# Fitting a nanobody to a greasy, acid-edged patch on an XRE family regulator

The target is a bacterial transcriptional regulator of the XRE family, a group known for binding DNA through a helix-turn-helix fold. The chain shown may be only one domain of it.

Target sequence: MGLDQVIGKNIKAFREHLNYTQQEISDYLGISQPAYVKYEKGETVVPLEAMEKLASLYNVEEYDLMEENDQLFQTSVACAYRKTGNVGDLSQISQFQKIVKNYIQMCDELEK

The binder is a nanobody, a single antibody domain that reaches its target mainly through three loops, CDR1, CDR2 and CDR3. Residues are numbered sequentially along each chain as shown, not by an antibody scheme.

Starting binder sequence: EVQLVESGGGLVQAGGSLRLSCVASGITLSPLATAWYRQPPGNERDWVATIRPRGTSYADSVKGRFTVSRDNAKNTLYLQMNSLEPEDTATYYCWDYDGDIWGQGTLVTVSS

In silico complex, binder last:
């Protein structure tokens, strides 16, 4: 499976599990919904900026979205924000998760 | 200005080996993903191999025969091709994730 197809499968799996619509994610990324649908199908390359935003939203690293790893999906979903209401705060949720992720990474580096 | 330049292609007999190089200039090769693709005569471009921080991936048709590697000091991606077969005949392209750019290709011809 090529890289674009692996990424598309992973971002679709995360989106569906967290109960986000394609429109909600495309709005979060600042792109059209048809353009986002092509990412999920593996038809176009997901740009680095979009990968960074999705990784933050889903509380994973960009390179995690490039791996065929069902255990990653199970582990990361336990930590990701689960949609239960209004979608308007996705950028704020993503920013908070990025801060937490960066703090955890810094703590891991210091404990080496 | 920003470009990828493939080299190392040529004519080789079946069972032989070739090492392809892809030198990036104007950008640093992506730390997330770089890849080799190939386009057989009269066919569509096929994925061959990807190198990422966590490992390498190969198409089934080349697994065990081809090895992708990189030399960050030389900003160069390599493809070592062993046990070449006539079906490996193609133009080989280098691809970089961050720039979403392709090289111009290097032709590999494997004679029987």

The site poses a mixed chemical problem. Its middle is greasy, built from target residues L3, V45, L48 and M66, with the aromatic Y63 nearby. Along one side sit acids: E62, D64 and E67. A good binder has to cover the oily part without burying charge there, and still offer the acids something positive.

The starting design makes a reasonable attempt. From CDR1, L32 lies against the target's E62 and M66. From CDR2, R52 contacts M66 and forms a salt bridge with E67, while R54 contacts Y63 and E67 and pairs with D64. From CDR3, W95 covers L3 and V45, and Y97 reaches V45, L48 and M66 and hydrogen-bonds to the backbone of V46. Framework residue W47 rests on M1 and G2.

All structures and outcomes here are computed: each effect is a structure prediction model's judgement of the interface, and no experiment has confirmed any of them.

## 1. A33L with W95L

Two binder positions change to leucine. A33, in CDR1, only grazes the target's L3 and M66. W95, in CDR3, lies across L3 and V45.

With the starting design as the baseline, A33L plus W95L is predicted to lower affinity for the target. The model finds no placement it trusts, so the leucines' contacts can't be read. One plausible reason is that leucine covers less of the greasy surface than tryptophan's broad ring, but the pair doesn't show which change matters. The starting design remains the incumbent.

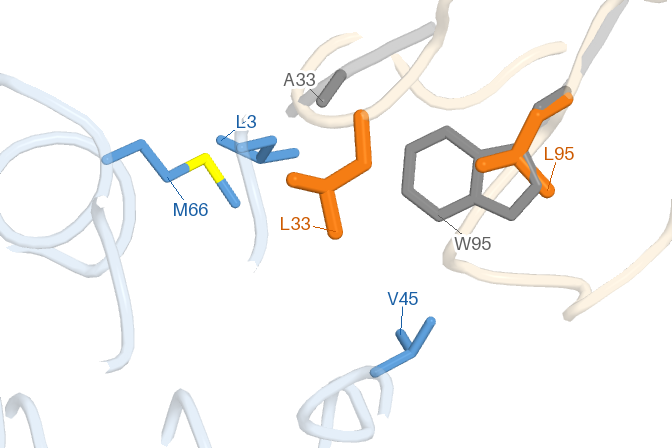
A33L and W95L laid onto the earlier design's pose, with old side chains in gray, new ones in orange and target residues L3, V45 and M66 in blue. Throughout, dashed lines are the polar contacts of just the one model drawn; the text follows the consensus of the predictions, so the two can differ.

## 2. R52N

This variant changes one CDR2 residue. R52 lies along the target's M66 and forms a salt bridge with E67; asparagine is shorter and uncharged.

The R52N variant is predicted to engage the target less strongly than the incumbent does. Its pose is too uncertain to yield new contacts. The likely reason is charge: asparagine can't form a salt bridge with E67. R52 stays.

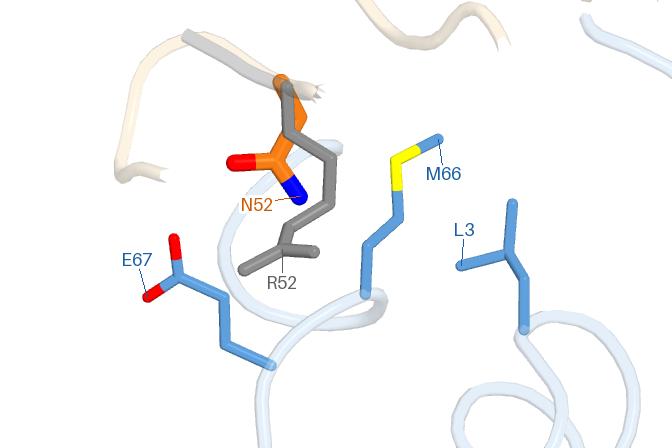
R52N beside target residues L3, M66 and E67.

## 3. A33Y with D100F

Here two binder residues become aromatic. A33 in CDR1 has its slight contact with the target's L3 and M66, and D100 in CDR3 just brushes V45.

Following A33Y and D100F, the complex with the target is predicted to be less stable. No dependable pose emerges. Tyrosine is far bulkier than alanine, so crowding at 33 is a fair suspicion, but the companion change could equally be to blame. Neither is kept.

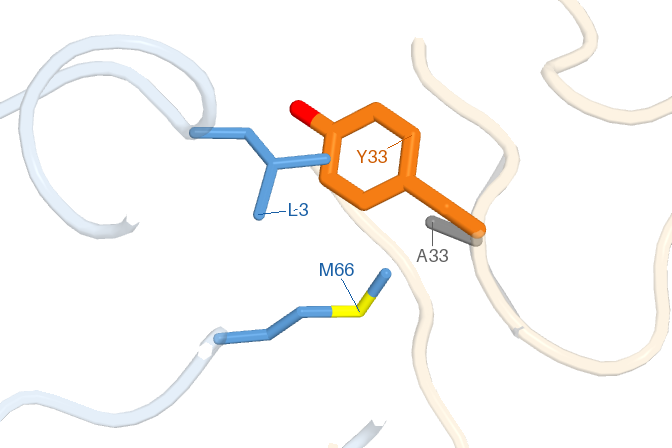
A33Y laid onto the earlier design's pose, near target residues L3 and M66.

## 4. D98T

D98 sits in CDR3, where it makes only marginal contact with the target's L48. The change swaps a negatively charged side chain for a small, neutral one.

With the incumbent as the baseline, D98T is predicted to raise affinity for the target, and by a large margin. T98 touches L48 as lightly as D98 did, while R52 now also rests against E67. The contacts alone barely account for so large an effect. A likely contribution is that a charged group no longer sits beside a greasy leucine. D98T is carried forward, and this variant becomes the incumbent.

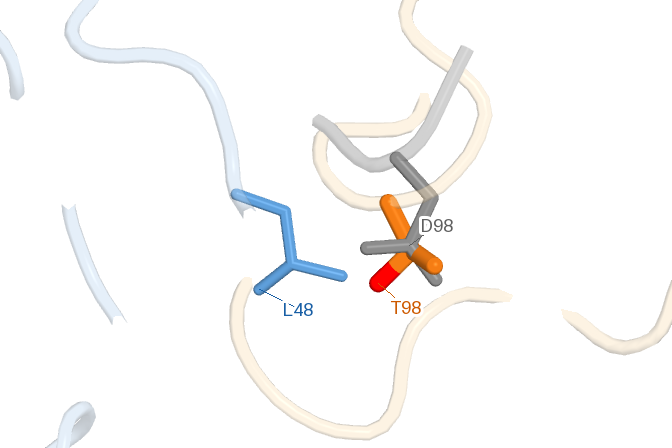
D98T beside target residue L48.

## 5. L32F with D100N

L32 in CDR1 contacts the target's E62, Y63 and M66. D100 in CDR3 has no steady contact in this incumbent. The first change brings in an aromatic ring, and the second removes a negative charge.

The variant carrying L32F and D100N is predicted to engage the target more strongly than the incumbent does. F32 keeps the three leucine contacts and adds L48, while N100 now meets V45. Elsewhere, P53 reaches Y63 and Y97 reaches L3. Phenylalanine's larger nonpolar surface probably suits this patch, though the benefit can't be divided between the two changes. Both are carried forward.

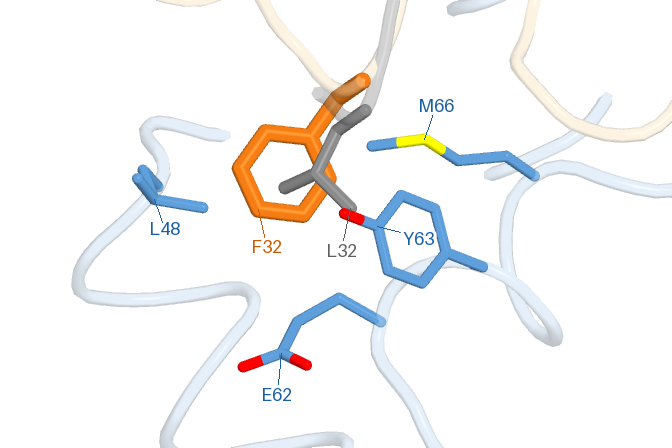
L32F among target residues L48, E62, Y63 and M66.

## 6. R52K with N100Q

Both changes are conservative on paper. R52 contacts the target's M66 and E67 and holds its salt bridge with E67. N100 sits against V45. Lysine keeps the positive charge, and glutamine keeps the amide but is longer.

Following R52K and N100Q, the complex is predicted to be far less stable. The model doesn't commit to a pose, so there are no new contacts to compare. Charge alone evidently doesn't secure the result, but which of the two changes does the harm is unresolved. The incumbent keeps R52 and N100.

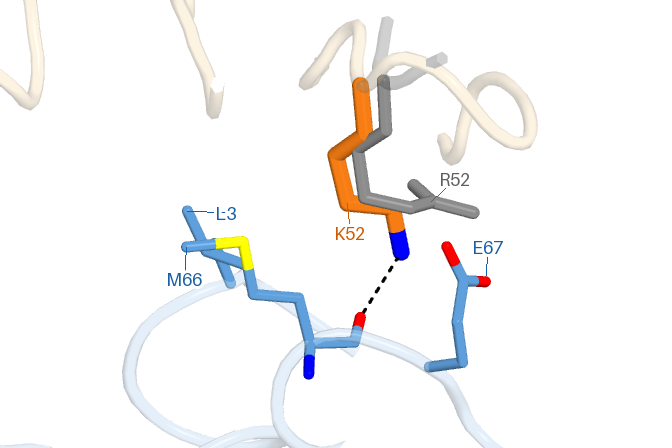
R52K near target residues L3, M66 and E67.

## 7. P53D with R54Y

These neighbors sit in CDR2. P53 touches the target's Y63, and R54 contacts Y63 and E67 while forming a salt bridge with D64. The variant makes 53 acidic and 54 aromatic.

With the incumbent as the baseline, P53D plus R54Y is predicted to lower affinity for the target dramatically. The placement is unreliable. The probable reason is electrostatic: a positive charge is lost and a negative one added beside an acidic edge. The two effects remain tangled, and neither change is adopted.

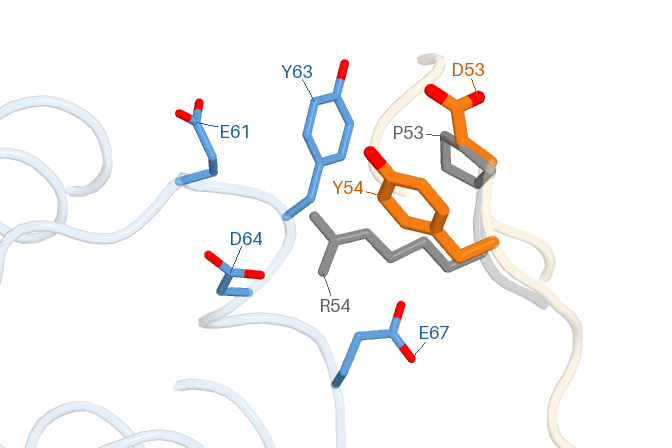
P53D and R54Y laid onto the earlier design's pose, near target residues E61, Y63, D64 and E67.

## 8. Y97W with N100M

Y97 is a central CDR3 residue: it contacts the target's L3, V45 and M66, and its side chain hydrogen-bonds to the backbone of V46. N100 sits against V45. The variant makes 97 a larger aromatic and 100 a greasy, flexible residue.

The Y97W and N100M variant is predicted to engage the target much less strongly than the incumbent does. With no settled pose, the new contacts stay unknown. Tryptophan's greater bulk may be hard to fit at 97, but N100M could share the blame. Y97 and N100 stay.

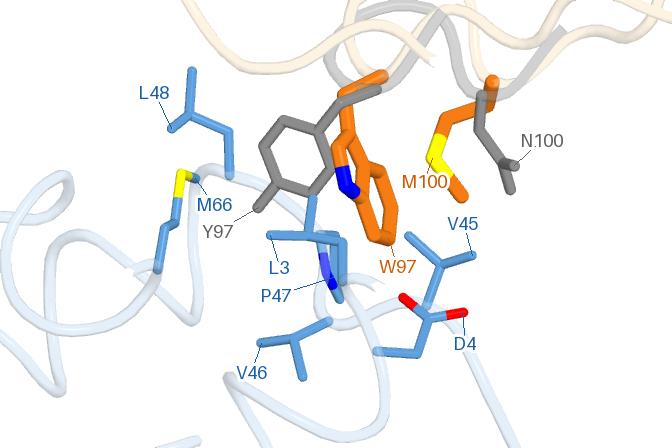
Y97W and N100M laid onto the earlier design's pose, with target residues L3, D4, V45, V46, P47, L48 and M66.

## 9. P53V with R54P

The same CDR2 pair changes again. P53 contacts the target's Y63, and R54 reaches Y63 and E67 and pairs with D64. This time both replacements are nonpolar.

Following P53V and R54P, the complex is predicted to be far less stable. Once more the binder can't be placed with confidence. Proline has no charge to offer D64, which probably counts against it, though P53V is not tested separately. The incumbent is unchanged.

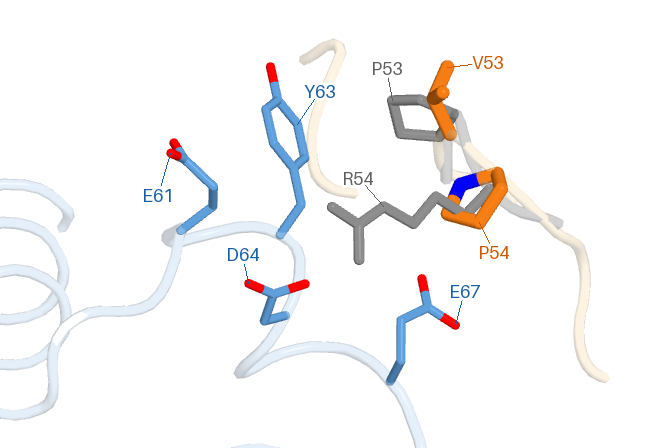
P53V and R54P laid onto the earlier design's pose, with target residues E61, Y63, D64 and E67.

## 10. Y97M

Position 97 now changes alone. Y97 still covers the target's L3, V45 and M66 and hydrogen-bonds to the V46 backbone. Methionine is also greasy, but it has neither ring nor hydroxyl.

With the incumbent as the baseline, Y97M is predicted to lower affinity for the target by a wide margin. This time a pose can be read. M97 contacts L48 and shares a backbone-to-backbone hydrogen bond with it. Y37 gains a hydrogen bond to D4 and contact with V45, and T50 reaches L3. Against that, R52 no longer rests on E67, R54 loses its salt bridge with D64, and W95 loses L3. The likely reason is that methionine can't replace tyrosine's aromatic surface. Y97 stays.

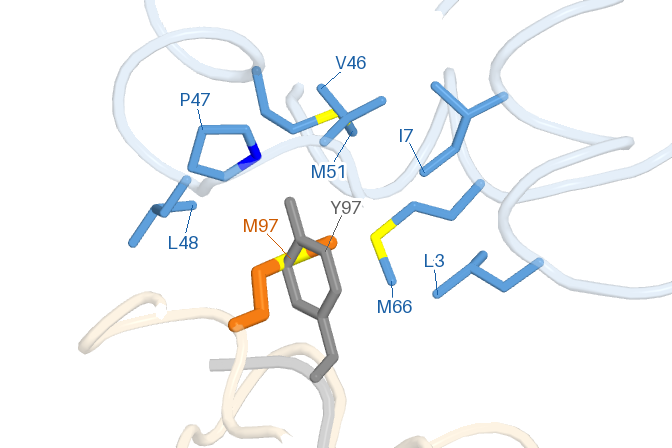
Y97M among target residues L3, I7, V46, P47, L48, M51 and M66.

## 11. W95Y with G99Y

Both changes put tyrosine into CDR3. W95 covers the target's L3 and V45, while G99 has no steady contact.

The W95Y and G99Y variant is predicted to engage the target more strongly than the incumbent does. Y95 keeps V45 but gives up L3, and Y99 makes no steady contact. F32 gains M51 and a hydrogen bond from its own backbone to Y63, and Y37 gains a hydrogen bond to D4. Other contacts go: W47 with M1, R52's packing on E67, and P53 with Y63. The gain may come from this wider rearrangement, but the contacts don't settle it or separate the two changes. Both are carried forward.

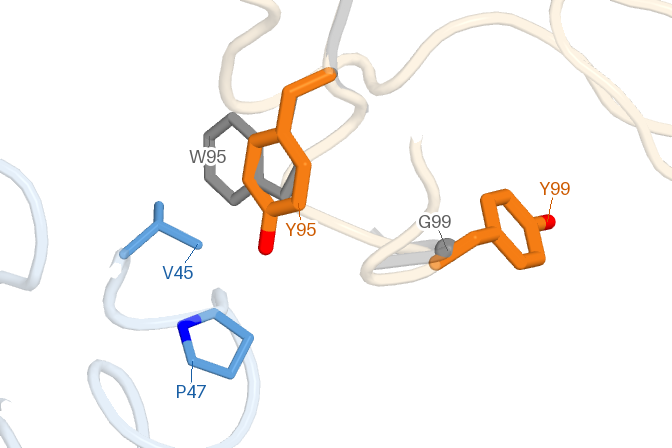
W95Y and G99Y, with the old binder laid onto the new pose, near target residues V45 and P47.

## 12. Y95W with T98S

Y95 contacts the target's V45, and T98 grazes L48. The variant restores tryptophan at 95 while keeping Y99, and trims threonine to serine at 98.

Following Y95W and T98S, the complex is predicted to be less stable. W95 recovers L3 alongside V45, but S98 has no steady contact. W47, R52 and P53 regain M1, E67 and Y63 respectively, while F32 loses M51 and its backbone hydrogen bond to Y63, and Y37 loses D4. More contact at 95 therefore doesn't bring a better prediction. Serine's missing methyl may matter too, so the cause stays shared. Y95 and T98 remain.

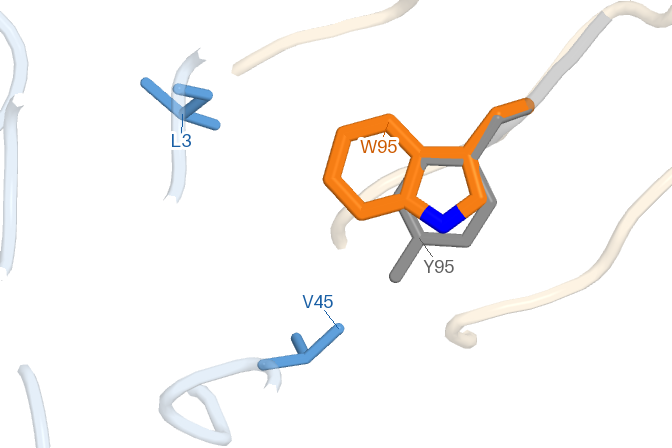
Y95W, with the old binder laid onto the new pose, near target residues L3 and V45.

## 13. Y95W with N100K

Y95 again contacts the target's V45, while N100, in this incumbent, rests on P47. Tryptophan returns at 95, now accompanied by a positive charge at 100.

With the incumbent as the baseline, Y95W plus N100K is predicted to lower affinity for the target severely. There is no trustworthy pose. A charged lysine is probably a poor match for nonpolar P47, but Y95W may contribute as well. Neither is taken up.

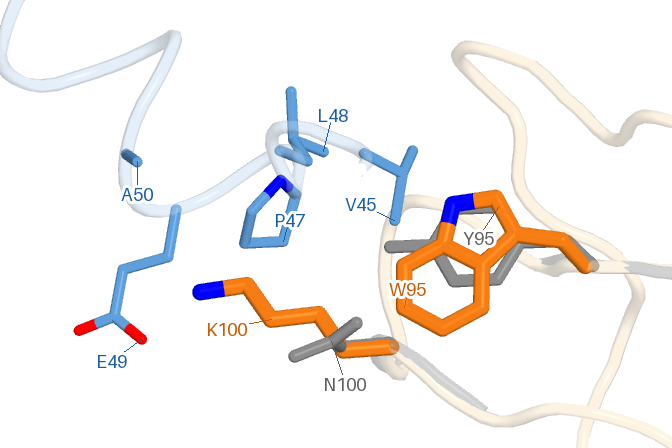
Y95W and N100K laid onto the earlier design's pose, with target residues V45, P47, L48, E49 and A50.

## 14. F32I

F32 in CDR1 sits among the target's L48, M51, E62, Y63 and M66, and its backbone hydrogen-bonds to Y63. Isoleucine keeps the greasy character but loses the ring.

The F32I variant is predicted to engage the target far less strongly than the incumbent does. The interface can't be resolved with confidence. As this change stands alone, the loss belongs to it, and the likely reason is isoleucine's smaller, nonaromatic surface. F32 stays.

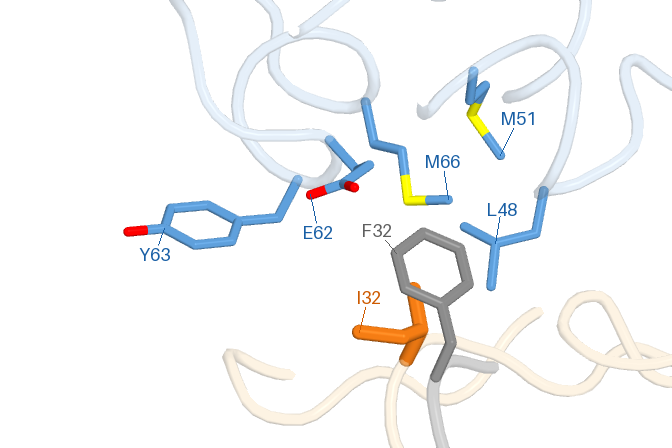
F32I among target residues L48, M51, E62, Y63 and M66.

## 15. F32Y with R52K

F32 has the same five target neighbors and the backbone hydrogen bond to Y63. R52 contacts Y63 and M66 and forms its salt bridge with E67. The variant adds a hydroxyl at 32 and exchanges one positive side chain for another at 52.

Following F32Y and R52K, the complex is predicted to be much less stable. Y32 keeps L48, E62 and M66 but loses M51, Y63 and the backbone hydrogen bond. K52 still contacts M66, adds packing on E67 and preserves the salt bridge, but it loses Y63. R54 even regains D64 and contacts E67. Tyrosine's polar hydroxyl may be unwelcome in this greasy setting, though R52K clouds the verdict. Both original residues stay.

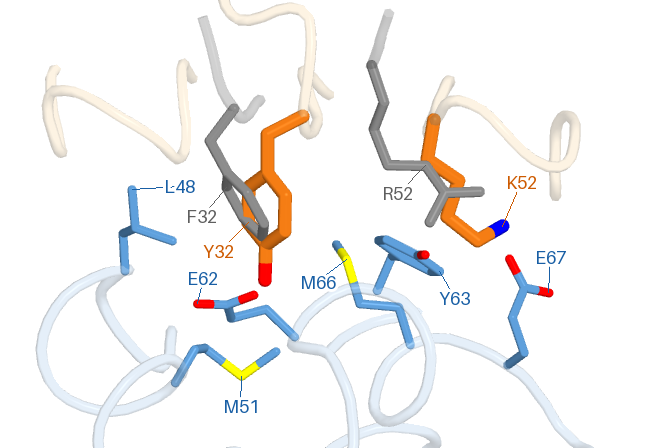
F32Y and R52K among target residues L48, M51, E62, Y63, M66 and E67.

## 16. Y95V

Position 95 changes alone. Y95 contacts the target's V45, and valine is small, nonpolar and without a ring.

With the incumbent as the baseline, Y95V is predicted to lower affinity for the target by a large amount. The pose is too unsure to interpret. Valine probably offers too little surface to stand in for an aromatic side chain here. Y95 is retained.

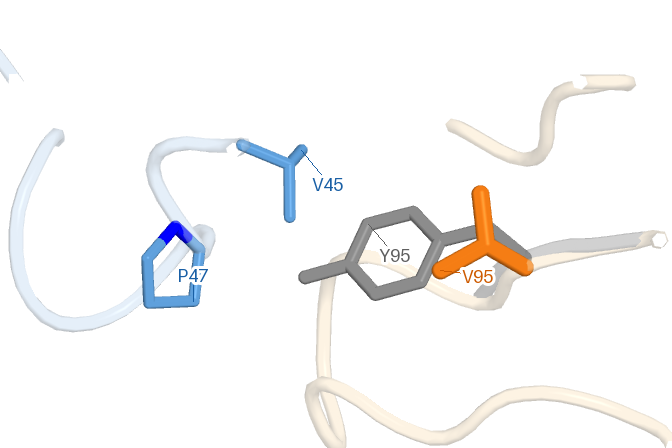
Y95V laid onto the earlier design's pose, near target residues V45 and P47.

## 17. F32Y with N100S

F32 keeps its neighbors L48, M51, E62, Y63 and M66 and the backbone hydrogen bond to Y63, while N100 rests on the target's P47. Tyrosine returns at 32, with a smaller polar residue at 100.

The F32Y and N100S variant is predicted to engage the target far less strongly than the incumbent does. No convincing placement appears. The added hydroxyl at 32 is again a reasonable suspect, but N100S also removes side-chain surface. The incumbent holds.

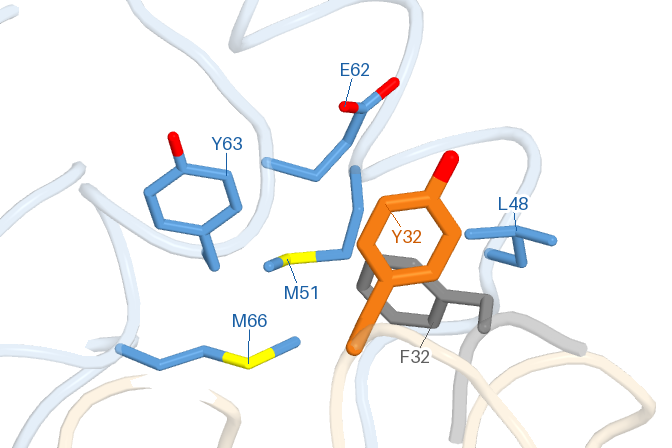
F32Y among target residues L48, M51, E62, Y63 and M66.

## 18. Y97L

In this incumbent, Y97 contacts the target's V45, M51 and M66 and shares a backbone-to-backbone hydrogen bond with L48. Leucine is greasy but has no ring.

Following Y97L, the complex is predicted to be far less stable. The model offers no firm pose. This is a single change, so the loss is its own, and the missing aromatic surface is the likeliest reason. Y97 stays.

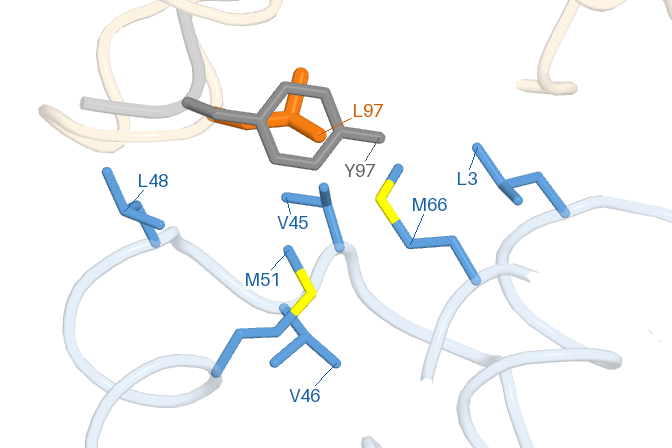
Y97L laid onto the earlier design's pose, with target residues L3, V45, V46, L48, M51 and M66.

## 19. F32W with Y97L

F32 contacts the target's L48, M51, E62, Y63 and M66, with its backbone hydrogen-bonded to Y63. Y97 covers V45, M51 and M66 and shares its backbone hydrogen bond with L48. The variant enlarges the ring at 32 and removes the one at 97.

With the incumbent as the baseline, F32W plus Y97L is predicted to lower affinity for the target sharply. The arrangement is too uncertain for contacts to be assigned. Y97L is harmful alone in the predictions, so it probably accounts for much of this loss; tryptophan at 32 evidently doesn't rescue it, but its own effect stays hidden. Neither change is kept.

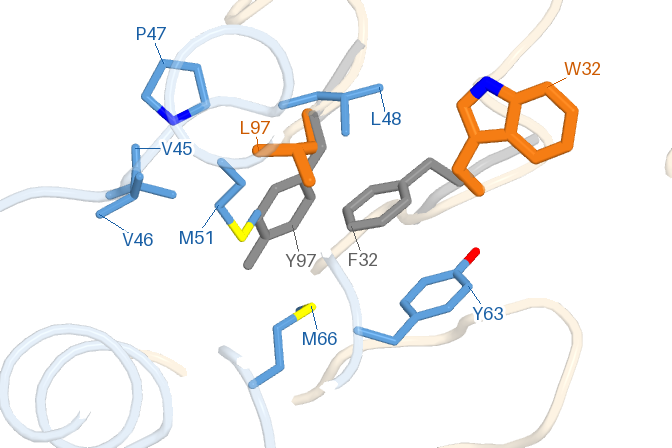
F32W and Y97L laid onto the earlier design's pose, with target residues V45, V46, P47, L48, M51, Y63 and M66.

## The final design

The overall best is the variant from trial 11, which carries L32F, W95Y, D98T, G99Y and D100N relative to the start. It is predicted to bind far better than the starting design, through an interface the model places with confidence.

Final binder sequence: EVQLVESGGGLVQAGGSLRLSCVASGITLSPFATAWYRQPPGNERDWVATIRPRGTSYADSVKGRFTVSRDNAKNTLYLQMNSLEPEDTATYYCYDYTYNIWGQGTLVTVSS

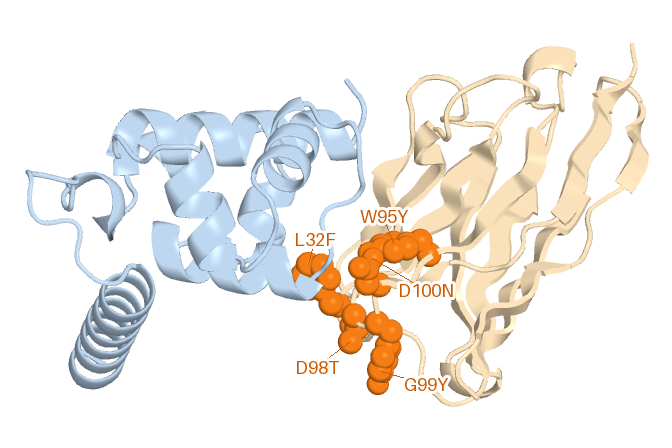
The whole final complex, with the target in pale blue, the binder in pale orange and the side chains that differ from the start as orange spheres.

## What this target wants from a binder

The predictions favor a binder that lays aromatic side chains over the greasy patch and sets a positive charge at its acidic edge. At 32, they favor phenylalanine among the target's L48, M51, E62, Y63 and M66. Isoleucine fails there alone, while tyrosine and tryptophan fail only in company, so the case against them is weaker.

At 97, tyrosine is the clear preference: methionine and leucine each cost a great deal alone, and tryptophan fares badly alongside a second change. At 95, an aromatic residue over V45 looks important, since valine alone is strongly disfavored. Tyrosine seems preferable to tryptophan, but every comparison between them includes another change.

At 52, arginine suits M66 and E67. Losing its charge to asparagine hurts, and lysine does poorly in both pairings, even where its salt bridge survives. R54 and P53 are best left alone while the design relies on them. Their separate roles are unresolved, and R54 has no steady contact in the final interface.

The edge of CDR3 calls for restraint. Replacing D98 with threonine gives a large predicted gain on its own, which argues against a negative charge beside L48. Asparagine at 100 belongs to the best design, but each of its replacements was tested with a partner, so that preference is provisional. The same goes for small A33, where leucine and tyrosine both appear in losing pairs.

The broader lesson is that greasiness alone isn't enough, and neither is the number of contacts. The predictions reward aromatic surface in the right places, charge kept to the acidic edge, and caution about changing two contacting residues at once.